Minibinder variants against a bacterial alpha/beta hydrolase family protein

Target sequence: MNNAVYYLTGMGGRLDAGLGQGLLSRGFEIAGRELVGEFRKLDFQQQVDLVVSDLQSNFWQEDARVIANSFGAYLFLHAQAQMEPYIGKVILLSPIVGEFSNEETRMNFIPPLADKLLQLAKANSFPIPKQCEVHVGSEDWQSNPANVTTFGSMLGIDVTVVPNAGHMLPKEYVGDLLDKWFN

Starting binder sequence: ENNYIYYLEFESTDVEESLEKLEDRLERYAGPAEDDDDNTEIYIKAPEEVKEALKKFLKKKGYSKFVKFLEN

Modelled complex:
């Protein structure tokens, strides 16, 4: 019985906090990468290469479980861009998919290689993970549900827009997603 | 190319309002400052009236090395 989950945190997140606590309380064993300390200090391509290596080494089967939040989902998508279509189960929560801005907060964020994912999708060159779900809040200004939905549509990936939710999806909603993996 | 780049724009000349907005954006969205983080760049455009207060706050919170103020 495989209870392992590969978890990619958002910026500053830890594997044993937040969503990680939800995973632990349900009896999952957690592997993954957290965007703090030594991993956060690596350049972006090194981070992506480690994610590719982890997935290919220990999480490459149809019943493998990956969950990634925010910038962790950005890492997964970049990892997917340089490997065969991932065969395990993937949940992407509030994914960053490229540059975003918010006029109300007067903030703009440009992640590393910000145009690459969209360019690959437009060129029909993005390898499509086999079992991928995407969830984003309707009020999410960082992930922007329109951008996420457009990206998902280009790839044929199912995107659920969660009503009245921001960048942090409701704990109960995420808990229901986790519970489905046992069933 | 390998950096996380944030652009923050402030229009208010009210120091307290500007500090509240800066704190909210940094603590909620940029994450905690780490001494060895060479991958983060923060660009701030703000009225002259509030720049020194913002700089003092950033220094207190450990963000000074990541931040460059843009000309208006």
């Amino acid at each position: 019985m495989n209870n392992a989950v590969y978890y990619l945190t958002g910026m500053g997140g830890r594997l044993d906090a937040g969503l990680g606590q939800g995973l632990l309380s349900r009896g999952f064993e957690i592997a993954g990468r957290e965007l703090v300390g030594e991993f956060r200090k690596l350049d972006f391509q090194q981070q992506v290469d480690l994610v590719v290596s982890d997935l290919q080494s220990n999480f490459w089967q149809e019943d493998a479980r990956v969950i990634a939040n925010s910038f962790g989902a950005y890492l997964f998508l970049h990892a997917q861009a340089q490997m065969e279509p991932y065969i395990g189960k993937v949940i992407l929560l509030s994914p960053i998919v490229g540059e975003f801005s918010n006029e109300e907060t007067r903030m703009n964020f440009i992640p590393p290689l910000a145009d690459k994912l969209l360019q690959l999708a437009k060129a029909n060159s993005f390898p499509i993970p086999k079992q991928c779900e995407v969830h984003v809040g309707s009020e999410d200004w960082q992930s922007n549900p329109a951008n996420v939905t457009t990206f998902g549509s280009m790839l044929g990936i199912d995107v659920t827009v969660v009503p009245n939710a921001g960048h942090m999806l409701p704990k109960e909603y995420v808990g229901d997603l986790l519970d489905k993996w046992f069933n | 190319e390998n950096n996380y780049i944030y652009y923050l724009e402030f229009e208010s000349t009210d120091v307290e309002e500007s500090l509240e907005k800066l704190e909210d954006r940094l603590e909620r969205y940029a994450g905690p400052a780490e001494d060895d983080d060479d991958n983060t760049e923060i660009y701030i455009k703000a009225p002259e009236e509030v720049k020194e207060a913002l700089k003092k706050f950033l220094k207190k919170k450990g963000y000074s090395k990541f931040v460059k103020f843009l000309e208006n």

All structures and binding outcomes here are computed predictions, not laboratory measurements.

1. Problem: Y7, in the binder's first strand, pairs its backbone with target N108 and rests against target N108 and I110. What does Y7F do?
Solution: Predicted binding is reduced, and the variant cannot be placed reliably on the target. Only a hydroxyl is removed, so polarity may matter here. The starting design remains the parent, the best design so far.

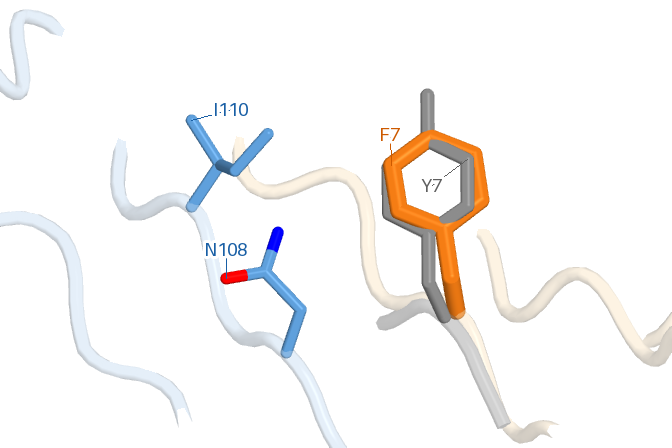
Y7F beside target N108 and I110, with the old side chain gray, the new one orange and target residues blue, in an overlay of the two designs. Only one of the repeated predictions is pictured each time, with dashes for its possible hydrogen bonds; the text counts only contacts that most of the models share.

2. Problem: Binder loop residue N39 hydrogen-bonds to the backbone of target R40 and L42. How does N39S fare?
Solution: The mutation reduces predicted binding and leaves the binding mode uncertain. Serine may be too short to reach the same backbone groups. The parent keeps N39.

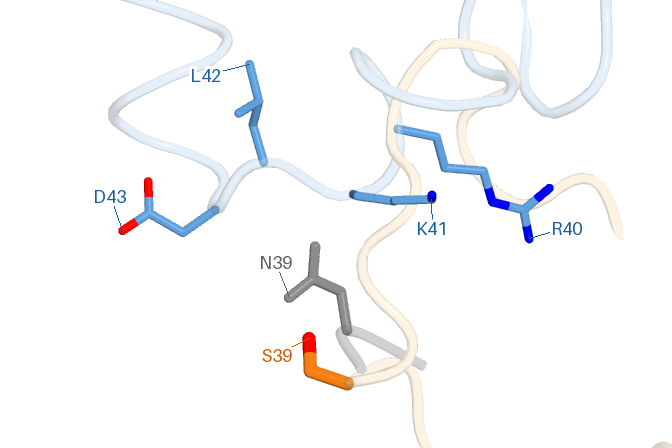
N39S near target R40, K41, L42 and D43, with the designs overlaid.

3. Problem: The binder's first strand also makes a backbone hydrogen bond between I5 and target I110. What follows from I5L?
Solution: Predicted binding is reduced, with no dependable model of the complex. Leucine lacks isoleucine's branch at the beta carbon, which may help hold the strand extended. I5 stays.

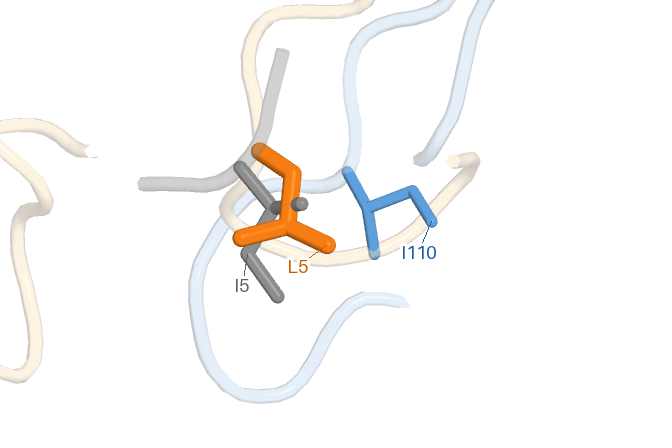
I5L beside target I110, with the designs overlaid.

4. Problem: D36, in a binder loop, lies against target K41 and forms a salt bridge with it. What happens with D36L?
Solution: Predicted binding is improved, and this variant becomes the parent. L36 only grazes target R40, but other contacts shift. Binder I5 now packs against target I110, and binder E34 gains a backbone hydrogen bond to target K41, while binder D37 loses its salt bridge to target R40 and binder N39 loses its hydrogen bonds. The benefit probably comes from the loop resettling more than from leucine's own contact.

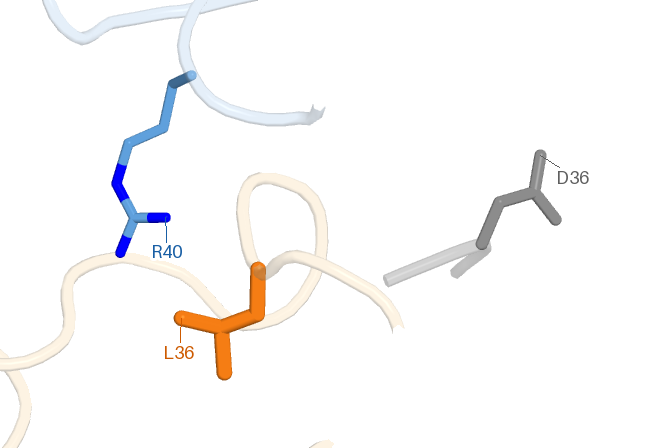
D36L near target R40, with the designs overlaid.

5. Problem: At the binder's N terminus, E1 shares a backbone hydrogen bond with target L113. How does E1Y compare?
Solution: It reduces predicted binding and is set aside. Y1 merely brushes target P112 and L113, and binder D37 comes close to the like-charged target D43. Losing the terminal hydrogen bond may loosen this end of the strand.

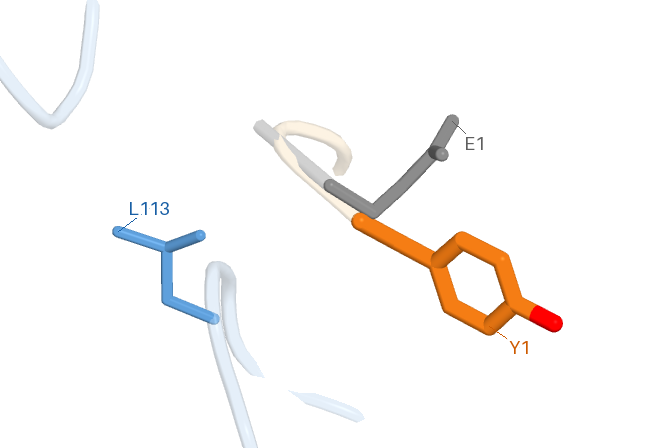
E1Y beside target L113.

6. Problem: Binder Y7 still pairs with the backbone of target N108 and leans on target N108 and I110. What is the effect of Y7S?
Solution: Predicted binding is essentially unchanged, and the parent stands. S7 keeps the backbone bond without the packing, and binder D37 again approaches target D43. The ring appears dispensable. Serine shares a hydroxyl with tyrosine that phenylalanine lacks, though no contact confirms a role for it and Y7F has a different parent.

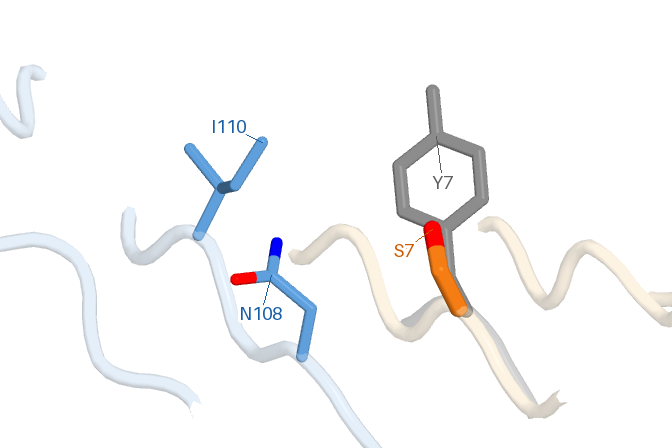
Y7S with target N108 and I110.

7. Problem: Y4, in the binder's first strand, hydrogen-bonds to target Q47 and nestles against target F71, F109 and P112. What does Y4M bring?
Solution: Predicted binding is greatly reduced, and no reliable placement emerges. Methionine is hydrophobic, but probably cannot replace a flat ring that fits among aromatic neighbours and also presents a hydroxyl. Y4 is retained.

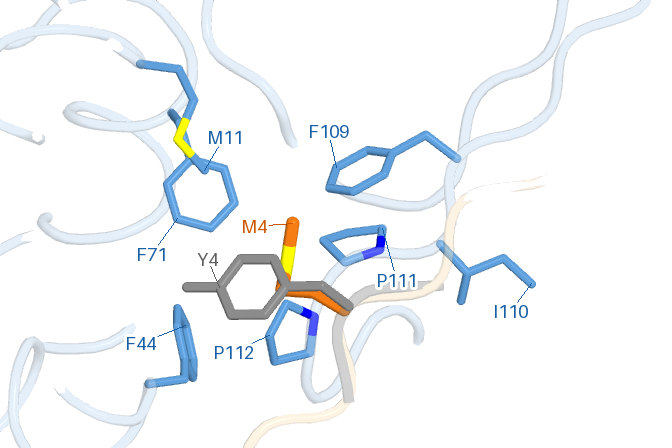
Y4M among target residues including M11, F71, F109 and P112, with the designs overlaid.

8. Problem: Consider again binder Y7, whose ring lies on target N108 and I110. Where does Y7W lead?
Solution: To reduced predicted binding, so Y7 stays. W7 keeps the backbone bond and packing with target N108 but loses target I110. That loss alone is no explanation, since serine loses the same contact harmlessly. The bulkier ring or the missing hydroxyl may be responsible.

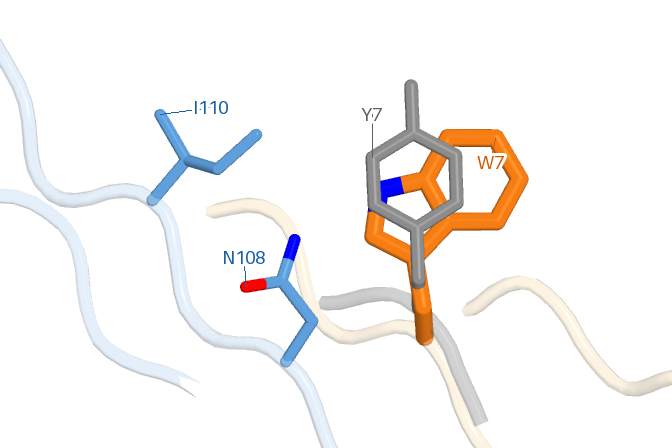
Y7W with target N108 and I110.

9. Problem: Binder loop residue D37 sits against target D43. What comes of D37P?
Solution: Predicted binding is greatly improved, and the parent now carries D36L/D37P. P37 packs against target R40 and K41, and binder N2 gains a hydrogen bond to target D43. Proline likely helps by removing a negative charge next to an acidic residue, stiffening the loop and offering a nonpolar surface to the long stems of arginine and lysine.

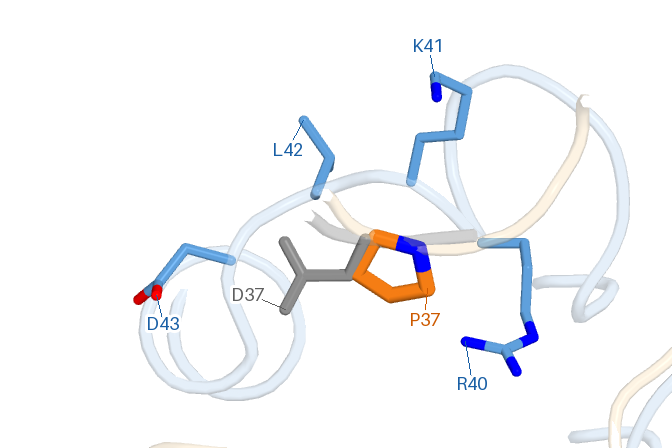
D37P near target R40, K41, L42 and D43.

10. Problem: E9, in the binder's first strand, meets target R106 through a backbone hydrogen bond, packing and a salt bridge. How does E9R turn out?
Solution: It leaves predicted binding about the same, and the parent keeps E9. R9 preserves the backbone bond and packing while putting its positive charge near target R106. Strand pairing therefore seems to count for more than the salt bridge.

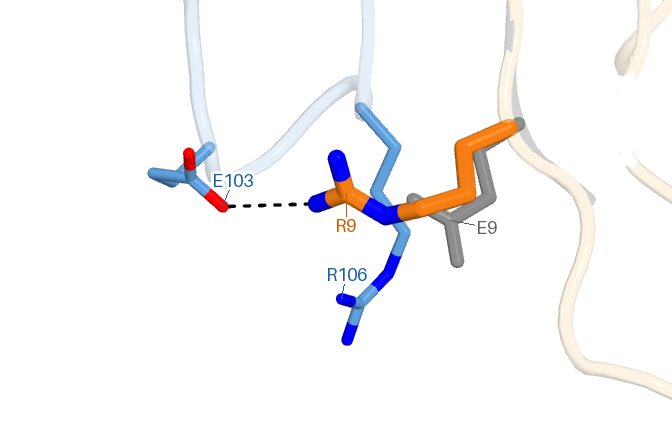
E9R with target E103 and R106.

11. Problem: Binder I5 now both pairs with and packs against target I110. What about I5V?
Solution: Predicted binding is effectively unchanged, so I5 remains. V5 holds the backbone bond but gives up the packing, and binder N2 loses its bond to target D43. Valine is beta-branched and leucine is not, so the results at this position suggest that strand preference matters more than side-chain reach.

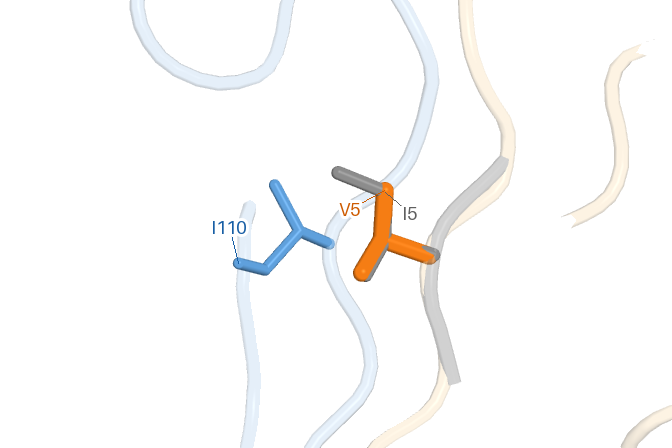
I5V beside target I110.

12. Problem: Y6, in the binder's first strand, rests on target F109. What results from Y6I?
Solution: The result is reduced predicted binding, and the parent is kept. I6 still touches target F109, but binder Y4 no longer does, and binder N2 loses its bond to target D43. The Y6 ring may help organize an aromatic cluster that includes its strand neighbour Y4.

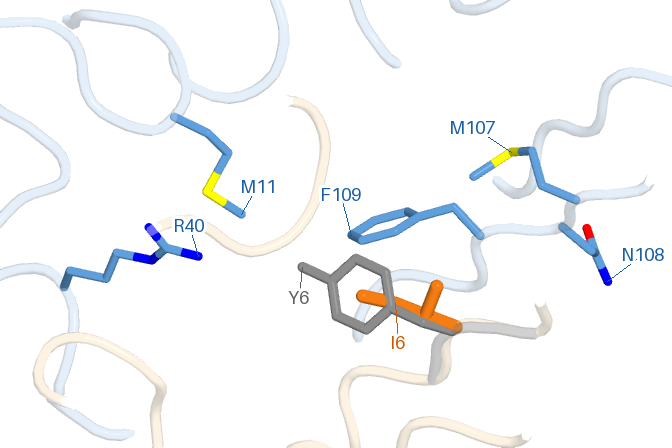
Y6I with target M11, R40, M107, N108 and F109.

13. Problem: In this parent, binder Y4 contacts target M11, F71, F109 and P112 and hydrogen-bonds to target Q47. How does Y4R behave?
Solution: Predicted binding is sharply reduced, and Y4 stays. R4 still reaches target F71 and F109 but loses the other partners and lies near the positive target R40, which in turn loses contact with binder P37. Repulsion may add to the cost, but the methionine result suggests that losing tyrosine's fit is damaging in itself.

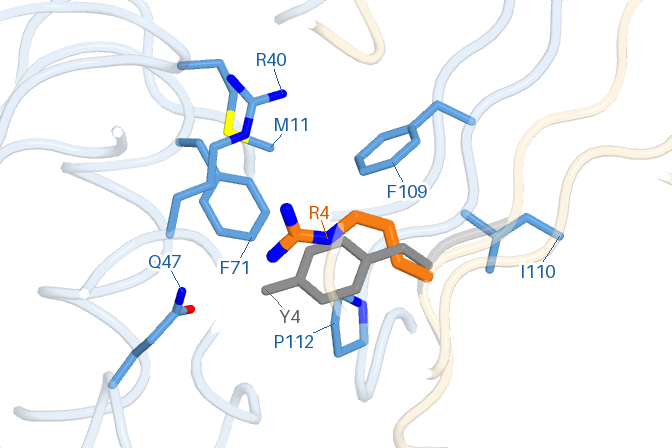
Y4R among target residues including R40, Q47, F71 and F109.

14. Problem: E11, in the loop after the binder's first strand, packs against target R106 and forms a salt bridge with it. What does E11P do?
Solution: This mutation improves predicted binding and joins the parent. P11 stays against target R106 without the salt bridge, and binder N2 loses its bond to target D43. The contacts do not explain the gain; proline may steady the backbone as it leaves the strand.

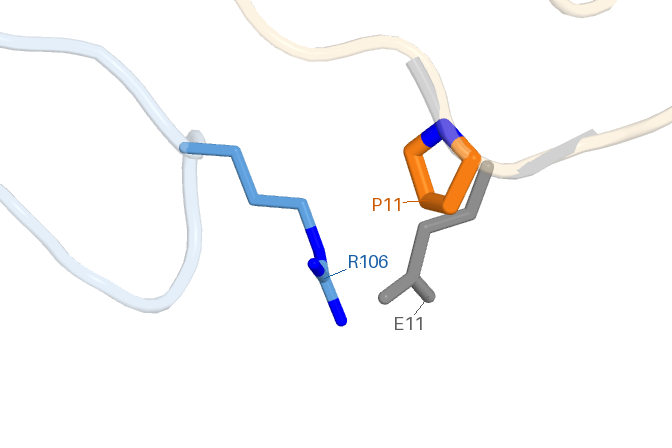
E11P beside target R106.

15. Problem: Binder loop residue D38 makes only glancing contact with target K41. What is the outcome of D38S?
Solution: There is no appreciable change in predicted binding, and D38 is kept. S38 has no persistent target contact, suggesting that this side chain contributes little to the interface.

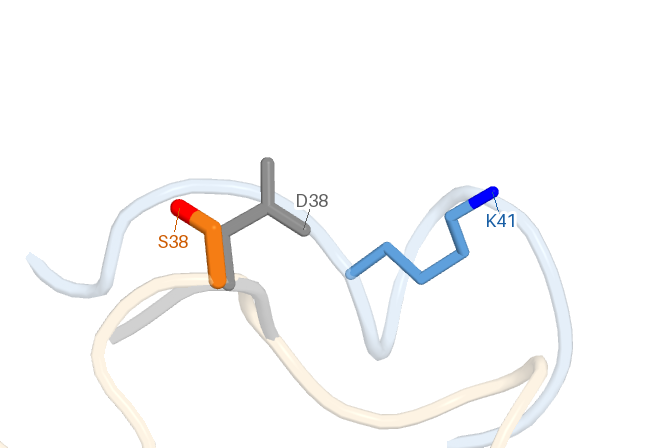
D38S near target K41.

16. Problem: With P11 in the parent, binder Y6 still lies on target F109. How does Y6I fare in this setting?
Solution: Once more, predicted binding is reduced and Y6 stays. I6 touches target F109 while binder Y4 loses that contact. This parent already lacks the bond from binder N2 to target D43, which makes the disturbed aromatic cluster the likelier cause in both trials.

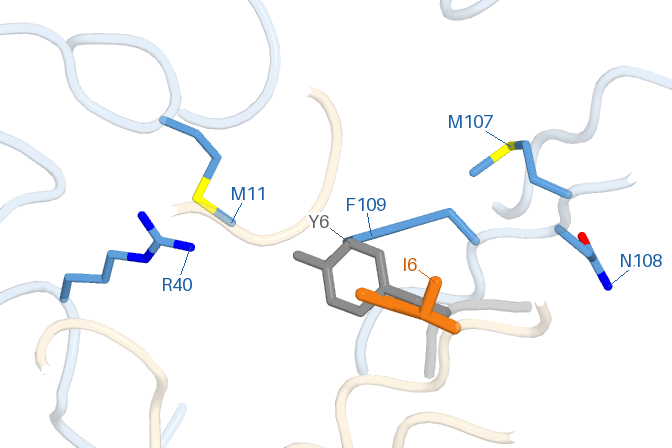
Y6I near target M11, R40, M107, N108 and F109.

The best design overall is D36L/D37P/E11P, with a confidently modelled interface and predicted binding greatly improved over the start.

Final binder sequence: ENNYIYYLEFPSTDVEESLEKLEDRLERYAGPAEDLPDNTEIYIKAPEEVKEALKKFLKKKGYSKFVKFLEN

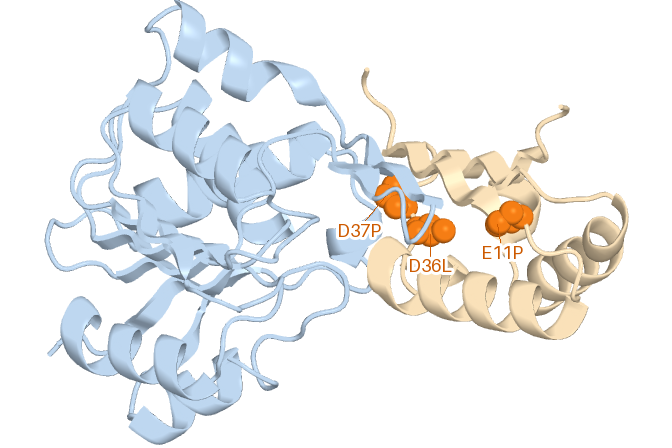
The final complex, with the target pale blue, the binder pale orange and the side chains of D36L/D37P/E11P as orange spheres.

What does this target want from a binder? The predictions favor an extended segment in which binder positions 1, 5, 7 and 9 pair with the backbone of target L113, I110, N108 and R106. Along it, they favor tyrosine at 4, set among target M11, F71, F109 and P112 and bonded to target Q47, and another tyrosine at 6 against target F109. Position 5 does best with a beta-branched residue, and position 7 with tyrosine or serine. Binder helix residues R25 and Y29 also meet the target, at T105 and at M107, W141 and Q142 respectively, though no trial tests them.

In the binder's loops, the predictions favor leucine at 36, proline at 37 against target R40 and K41, and proline at 11 against target R106. They disfavor replacing the tyrosines at 4 and 6, putting phenylalanine or tryptophan at 7 or tyrosine at 1, and leaving aspartate at 37 beside target D43. Backbone pairing, aromatic fit and loop shape appear to matter more to predicted binding than salt bridges do.